# Reshaping a nanobody against a pentatricopeptide repeat protein

The starting design is a nanobody modelled against a largely helical surface of a pentatricopeptide repeat-containing protein from Kingdonia uniflora, possibly just one domain of it. All structures and binding effects here are computed, and experiments might show something different.

Target: MRSKGLTPNTITYTCLIDGLCKVGRVARAQEFFMKMQARGPSPDVYTYNTLANGLFTNGSYTEAMRLFEELENGGLKADIVTYNTVINHLIP

Starting nanobody: QVQLQESGGGLVQAGGSLRLSCVASGRHDDLPFHVWFRQAPGKERKFVAAIVDEERKYAESVKGRFTISRDNAKNTVHLQMNSLKPEDTAVYYCHSIDIDDFTGYWGKGTQVTVSS

Predicted structure:
């Protein structure tokens, strides 16, 4: 599988999402992620993992699990990093 | 609507330093996110460094040598580049995104050439 979404723009948006999560602006990161989904570039597995980790770290467990389900339903395969993120944050 | 202008590029000997600047002008209330990319001849643009509010991120190849910073009073973002190497030779681009209207802005780039 070759992802065309690994352009500089995808990397840029992922950096923004990660930065917002790290300064505690998780709701804004989710809004930006949704705009990314609607207008492009499409989030890739790395983008999903970045937001999921930010959600878990900031205590938004229900939203992180919903994001994981969205990834599975959207045709992208969850990878081992995504599963480990979920497991590590649910089992302290 | 927003214009980004890079400056500070040039020719420098290996081991030297340069300070790049990116000035934002036009209508903008808050651009919390700025990224530096670079593009070597015949290659794709690659991530160099980013700043989101006070959070900073760096590509592994520049960590410890480059520092991104922001001067909000002058609407300017800087990239301090120390210990430059020939492989740092590239056109450096400033990029920002207005998160309210999803519009992306790119500067025209500034050439950095590091001679051995």
């Amino acid at each position: 599988m070759r992802s065309k979404g690994l352009t500089p723009n995808t990397i840029t948006y992922t950096c923004l999402i990660d930065g917002l999560c790290k300064v505690g602006r998780v709701a804004r990161a989710q809004e930006f992620f949704m705009k990314m989904q609607a207008r492009g570039p499409s989030p890739d597995v790395y983008t999903y993992n970045t937001l999921a980790n930010g959600l878990f770290t900031n205590g938004s467990y229900t939203e992180a699990m919903r994001l994981f389900e969205e990834l599975e339903n959207g045709g992208l395969k969850a990878d081992i990093v995504t599963y480990n993120t979920v497991i590590n944050h649910l089992i302290p | 609507q927003v214009q980004l202008q890079e400056s500070g590029g040039g020719l420098v000997q290996a081991g030297g330093s340069l300070r790049l600047s990116c000035v934002a002008s036009g209508r903008h209330d808050d651009l919390p996110f700025h990224v530096w990319f670079r593009q070597a001849p015949g290659k794709e643009r690659k991530f160099v460094a980013a700043i989101v509010d006070e959070e900073r991120k760096y590509a592994e190849s520049v960590k410890g040598r480059f520092t991104i910073s922001r001067d909000n009073a002058k609407n300017t973002v800087h990239l301090q580049m120390n210990s430059l190497k020939p492989e740092d030779t590239a056109v450096y681009y400033c990029h920002s995104i207005d998160i309210d209207d999803f519009t992306g802005y790119w500067g025209k780039g500034t050439q950095v050439t590091v001679s051995s």

Numbering runs sequentially along each chain, not by an antibody scheme. The binder's CDR1 and framework cover the target's Pro8, Ile11, Thr12, Cys15 and Leu16. CDR2 lies along target residues from Cys15 to Arg25, and CDR3 extends from Thr12 and Tyr13 to Arg28, Phe32 and Lys35. Each variant is built on and compared with the incumbent, the best design so far.

## CDR1 and CDR2 around the target's Leu16

F33R/D100S replaces CDR1's Phe33, which rests on the target's Thr12, Cys15 and Leu16, and CDR3's Asp100, salt-bridged to the target's Arg28. The pair is predicted to be harmless, with no real gain, so the start remains the incumbent. The pose shifts: Arg33 keeps only Leu16, and Ser100 makes a backbone hydrogen bond with the target's Arg39. The binder's Leu31 and Val35 pick up contacts, perhaps compensating for the ring.

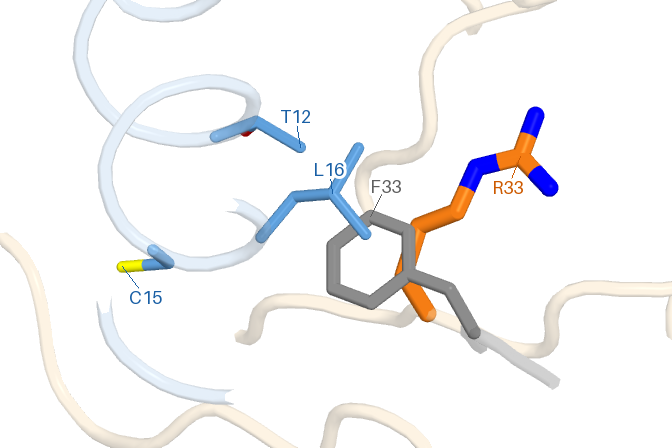
F33R beside the target's Thr12, Cys15 and Leu16, with the old side chain gray, the new one orange and target residues blue. Only one of the repeated predictions is pictured each time, with dashes for its possible hydrogen bonds; the discussion ignores those that don't recur across predictions.

V52L lengthens a CDR2 side chain that sits against the target's Leu16, Gly19 and Leu20. It outperforms in silico and becomes the incumbent. Leu52 keeps the same partners, while the binder's Trp106 gains the target's Pro8 and Asp53 loses its salt bridge to the target's Arg25. Glycine leaves a hollow on a helix surface, which leucine may fill better in this setting.

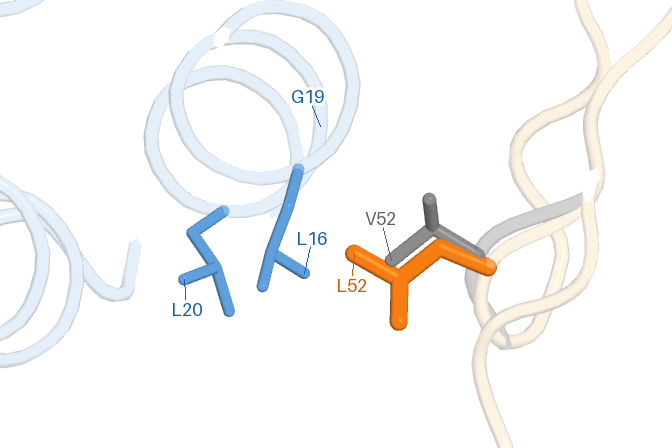
V52L with the target's Leu16, Gly19 and Leu20, the old binder laid onto the new pose.

## CDR3 near the target's Phe32

D100G/D101L/F102S alters two binder aspartates, which only graze the target's Arg28 and Lys35 respectively, and Phe102, which lies against Phe32 and Lys35. Predicted binding falls sharply, and the variant cannot be placed reliably. Losing the ring and two negative charges beside basic residues could all contribute.

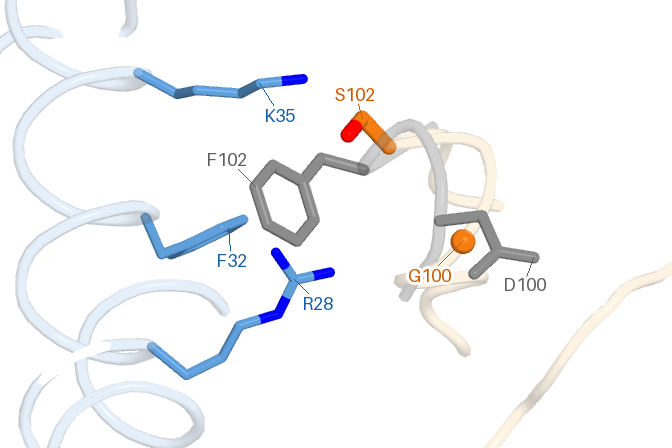
F102S and D100G near the target's Arg28, Phe32 and Lys35, the variant laid onto the earlier pose.

F102R changes only the ring that meets Phe32 and Lys35. It is predicted to be very harmful and leaves the binding mode uncertain. A positive charge probably suits neither the nonpolar Phe32 nor the nearby Lys35 and Arg39.

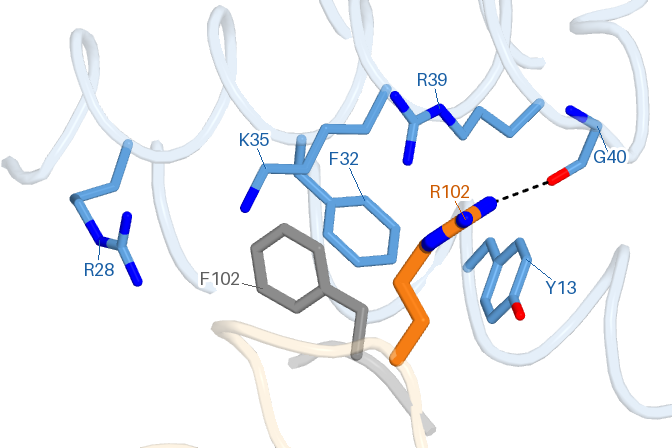
F102R among target residues including Phe32, Lys35 and Arg39.

## Aliphatic contacts in CDR2 and CDR3

L52I/I97L swaps isomers at the binder's Leu52, on the Leu16 patch, and Ile97, which touches the target's Thr12, Tyr13 and Phe32. The result is far inferior by the score, with no dependable pose. Hydrophobicity is essentially unchanged, so shape may matter at one or both sites.

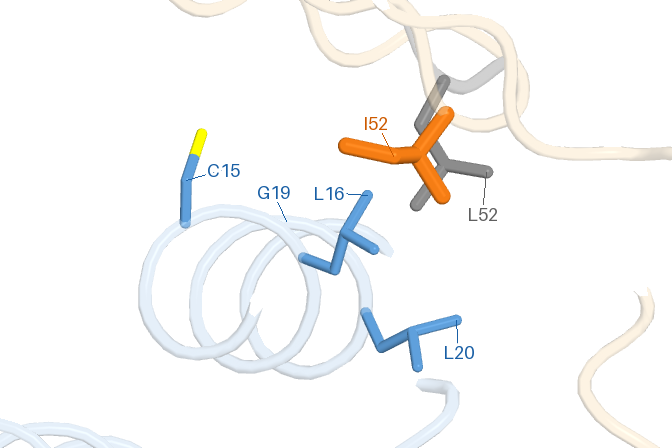
L52I beside the target's Cys15, Leu16, Gly19 and Leu20.

L52N puts an amide where leucine meets Leu16, Gly19 and Leu20. This is predicted to diminish binding greatly, and no clear pose emerges. Asparagine is close to leucine in size, but this nonpolar patch probably offers it too little hydrogen bonding to repay the loss of water.

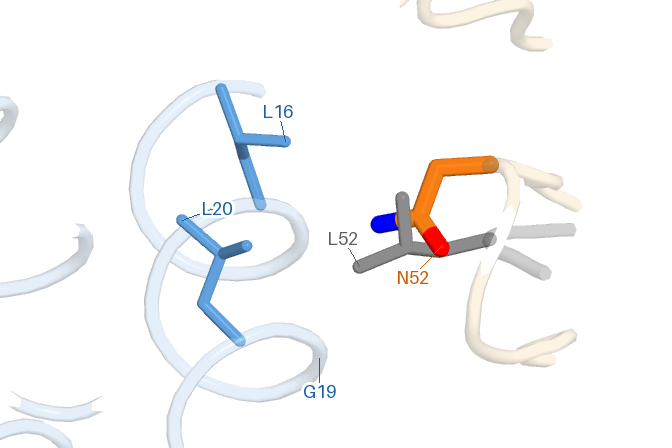
L52N facing the target's Leu16, Gly19 and Leu20.

I97V/I99N shortens Ile97, against Thr12, Tyr13 and Phe32, and replaces Ile99, which has a backbone hydrogen bond with the target's Arg28. The variant underperforms badly in silico and has no settled position. Thinner nonpolar cover around Phe32 is a possible cause, though the mutations cannot be separated.

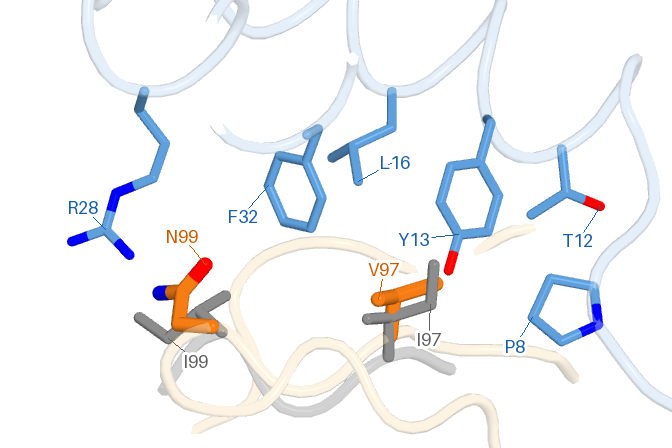
I97V and I99N near target residues including Thr12, Tyr13, Arg28 and Phe32.

## Across the helical face

F33Q/L52P/F102Y touches all three loops: Phe33 over Thr12, Cys15 and Leu16, Leu52 over the Gly19 hollow, and Phe102 beside Phe32 and Lys35. The combination is predicted to be harmful, and its placement is unreliable. Proline may distort CDR2, but any of the three could be responsible.

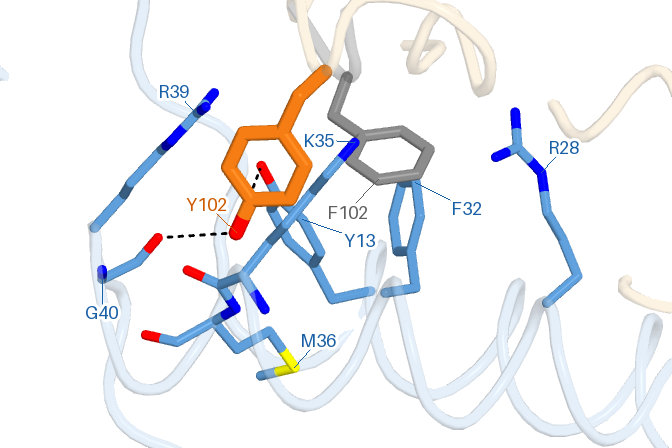
F102Y among target residues including Phe32, Lys35, Met36 and Arg39.

L52I/E55L changes Leu52, on Leu16, Gly19 and Leu20, together with Glu55, which leans on the target's Lys22 and Val23. It is inferior by the score, again without a trustworthy pose. Both Ile52 variants fare poorly, which casts suspicion on it, although removing an acid beside Lys22 might also cost something.

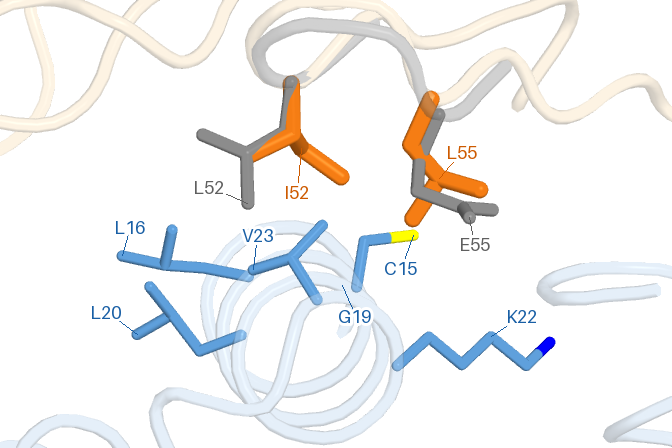
L52I and E55L along the target's Leu16, Gly19, Lys22 and Val23, the variant laid onto the earlier pose.

F33H trades the ring on Thr12, Cys15 and Leu16 for a more polar one. Predicted binding drops steeply, and the pose becomes uncertain. Histidine may bury polar atoms awkwardly where the flexible arginine tried earlier could turn aside.

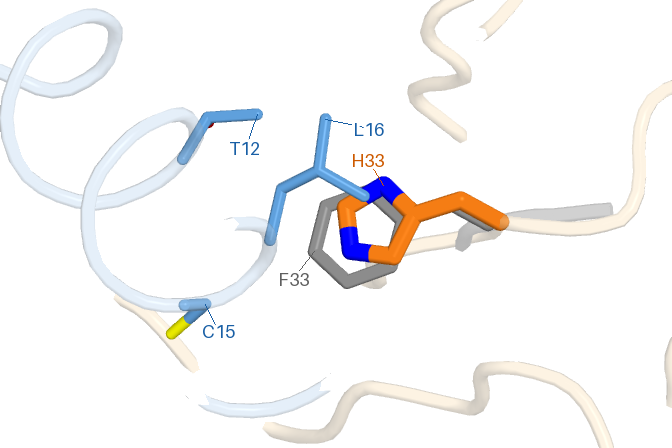
F33H beside the target's Thr12, Cys15 and Leu16.

## The basic rim of the site

Y58H/D101V/F102Y alters the binder's Tyr58, which has no lasting target contact, Asp101, which brushes Lys35, and Phe102, on Phe32 and Lys35. The set is predicted to be neutral, and the incumbent stays. His58 remains out of contact and Val101 skims Arg39. Tyr102 also reaches the target's Tyr13, Met36 and Arg39 and hydrogen-bonds to the Gly40 backbone, while Asp53 regains Arg25. Tyrosine is evidently tolerated, but added contacts need not improve a design.

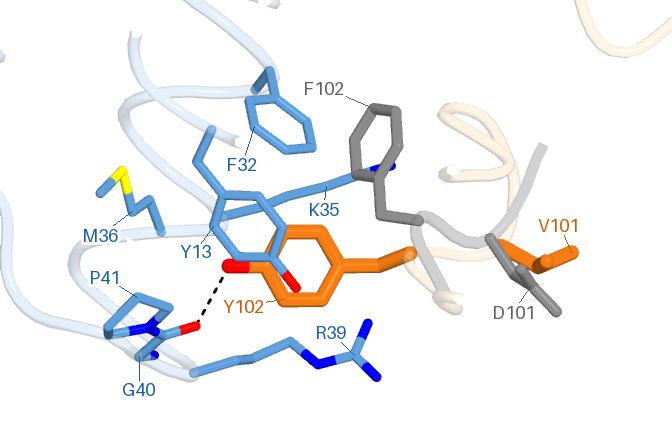
F102Y and D101V near target residues including Phe32, Lys35, Arg39 and Gly40.

D53E/I99T/F102L changes Asp53, currently without a steady partner, Ile99, with its backbone bond to Arg28, and Phe102, against Phe32 and Lys35. Together they are predicted to boost binding, giving a new incumbent. The longer Glu53 touches Val23 and forms a salt bridge with Arg25. Thr99 meets Phe32, hydrogen-bonds to Arg28 and makes a backbone bond with Lys35. Leu102 keeps the ring's partners and adds Arg39, and the binder's Asp100 pairs with Lys35. Better polar pairing with the nonpolar cover preserved may explain the gain, but no single mutation can claim it.

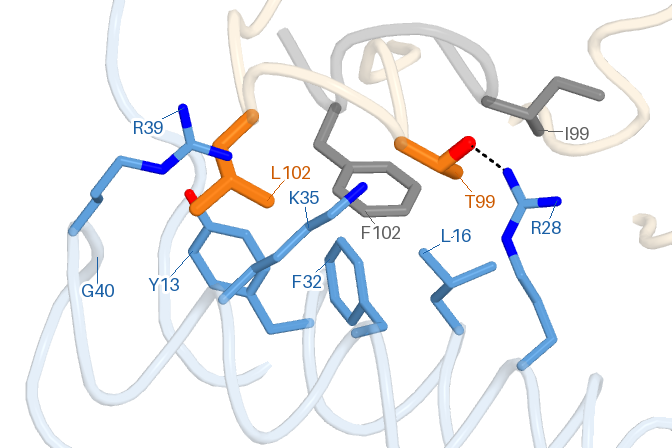
F102L and I99T among target residues including Arg28, Phe32, Lys35 and Arg39.

## The Cys15 to Val23 helix and its neighbours

L52V/E55N shortens Leu52, on Leu16, Gly19 and Leu20, and removes the charge of Glu55, beside Lys22. The variant performs about equally in silico and is not kept. Val52 holds the same patch, Asn55 touches Gly19 and Lys22, and the binder's Ala50 gains Cys15. Leucine's earlier advantage may depend on its surroundings.

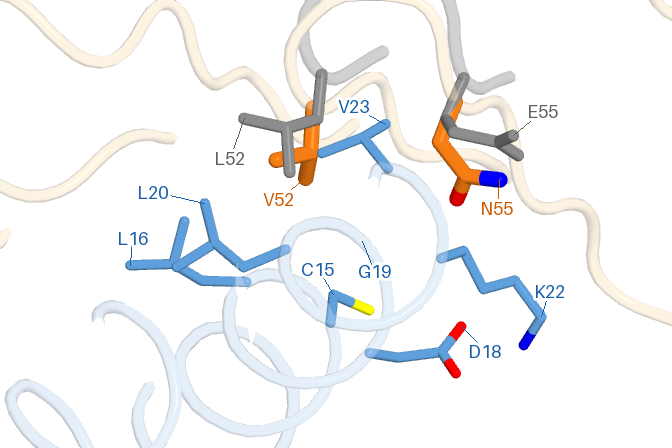
L52V and E55N along target residues including Leu16, Gly19, Leu20 and Lys22.

F33L/L52F/L102N shrinks Phe33, on Thr12, Cys15 and Leu16, enlarges Leu52 over Gly19, and makes Leu102 polar beside Phe32, Lys35 and Arg39. It is predicted to be severely harmful, with no convincing pose. Crowding at 52 and lost nonpolar contact at 102 are both plausible causes.

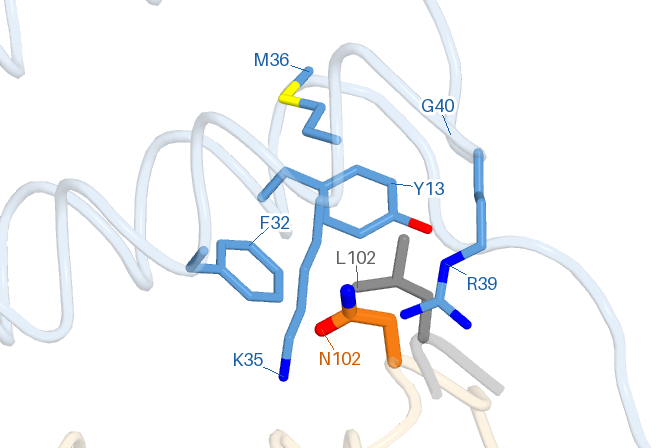
L102N near the target's Phe32, Lys35 and Arg39, the variant laid onto the earlier pose.

F33G/L52V removes the ring from Thr12, Cys15 and Leu16 and trims the leucine on Leu16, Gly19 and Leu20. This variant is far superior by the score and takes over as incumbent. Gly33 hardly reaches Leu16, and Val52 keeps Leu16 and Gly19. The binder's Val35 now meets Thr12 and Cys15 and Ala50 meets Cys15, while Lys57 loses Cys15 and Ile97 loses Leu16. Less bulk may let the helix settle against these small residues. Since Val52 brought no gain alongside Asn55, Gly33 may matter more, but it is never tested alone.

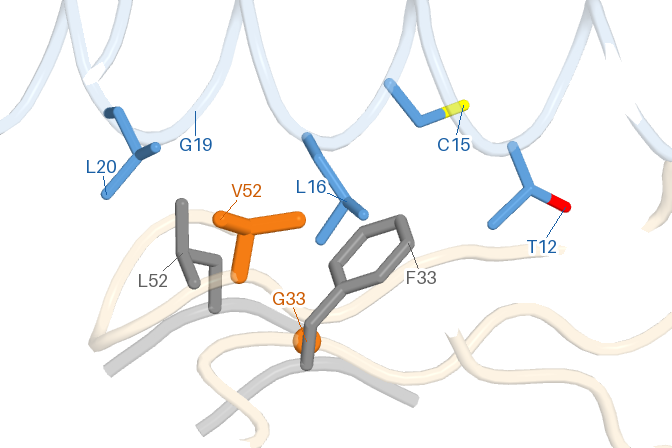
L52V and F33G beside the target's Thr12, Cys15, Leu16, Gly19 and Leu20.

E54P/L102F replaces Glu54, against the target's Val23, and Leu102, against Phe32, Lys35 and Arg39. It underperforms by a wide margin in silico and is dropped. Pro54 and Glu53 largely lose Val23, Phe102 misses Arg39, and the backbone bonds from Thr99 and Asp100 to Lys35 vanish. New contacts, including a hydrogen bond from the binder's His95 to the target's Asn9, apparently do not compensate. Phe102 served in earlier incumbents, so proline's backbone constraint is a suspect, though an unproven one.

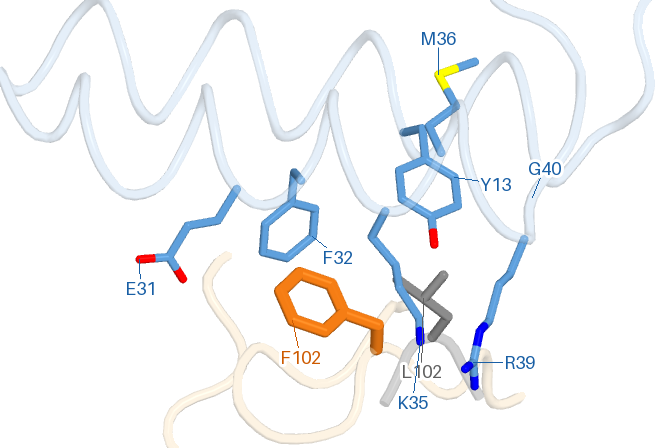
L102F among target residues including Phe32, Lys35 and Arg39.

## What the target wants from a binder

The best design carries F33G/D53E/I99T/F102L, with position 52 back at valine. It is far superior to the start by the score, and its interface is predicted with moderate confidence.

Final nanobody: QVQLQESGGGLVQAGGSLRLSCVASGRHDDLPGHVWFRQAPGKERKFVAAIVEEERKYAESVKGRFTISRDNAKNTVHLQMNSLKPEDTAVYYCHSIDTDDLTGYWGKGTQVTVSS

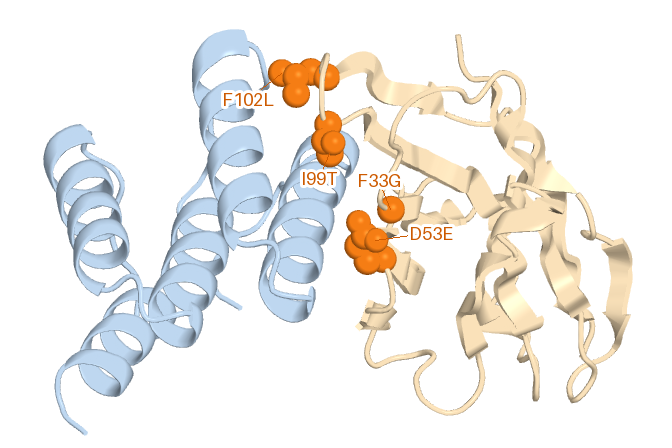
The final complex, with the target pale blue, the binder pale orange and side chains that differ from the start as orange spheres.

The predictions favor a close nonpolar fit along the target's Thr12, Cys15, Leu16 and Gly19. On the binder, that means valine or leucine at 52 and, in the best design, glycine at 33 with Val35 and Ala50 against the helix. Framework Phe37 and Phe47, never varied, cover Pro8, Ile11 and Cys15.

Around the target's Phe32, they favor retaining Ile97 and a mostly nonpolar residue at 102, best seen as leucine alongside Thr99. Acids suit the basic rim: in the final model the binder's Asp30 pairs with Arg28 and Asp100 with Lys35, while CDR2 glutamates lie along Lys22 and Val23. The binder's Lys57 answers the target's acidic Asp18.

The clearest things to avoid are Arg102, Asn52 and His33, each predicted to be very harmful alone. Proline in CDR2, isoleucine or phenylalanine at 52, and replacements for Ile97 also look unfavorable, though they appear only in combinations.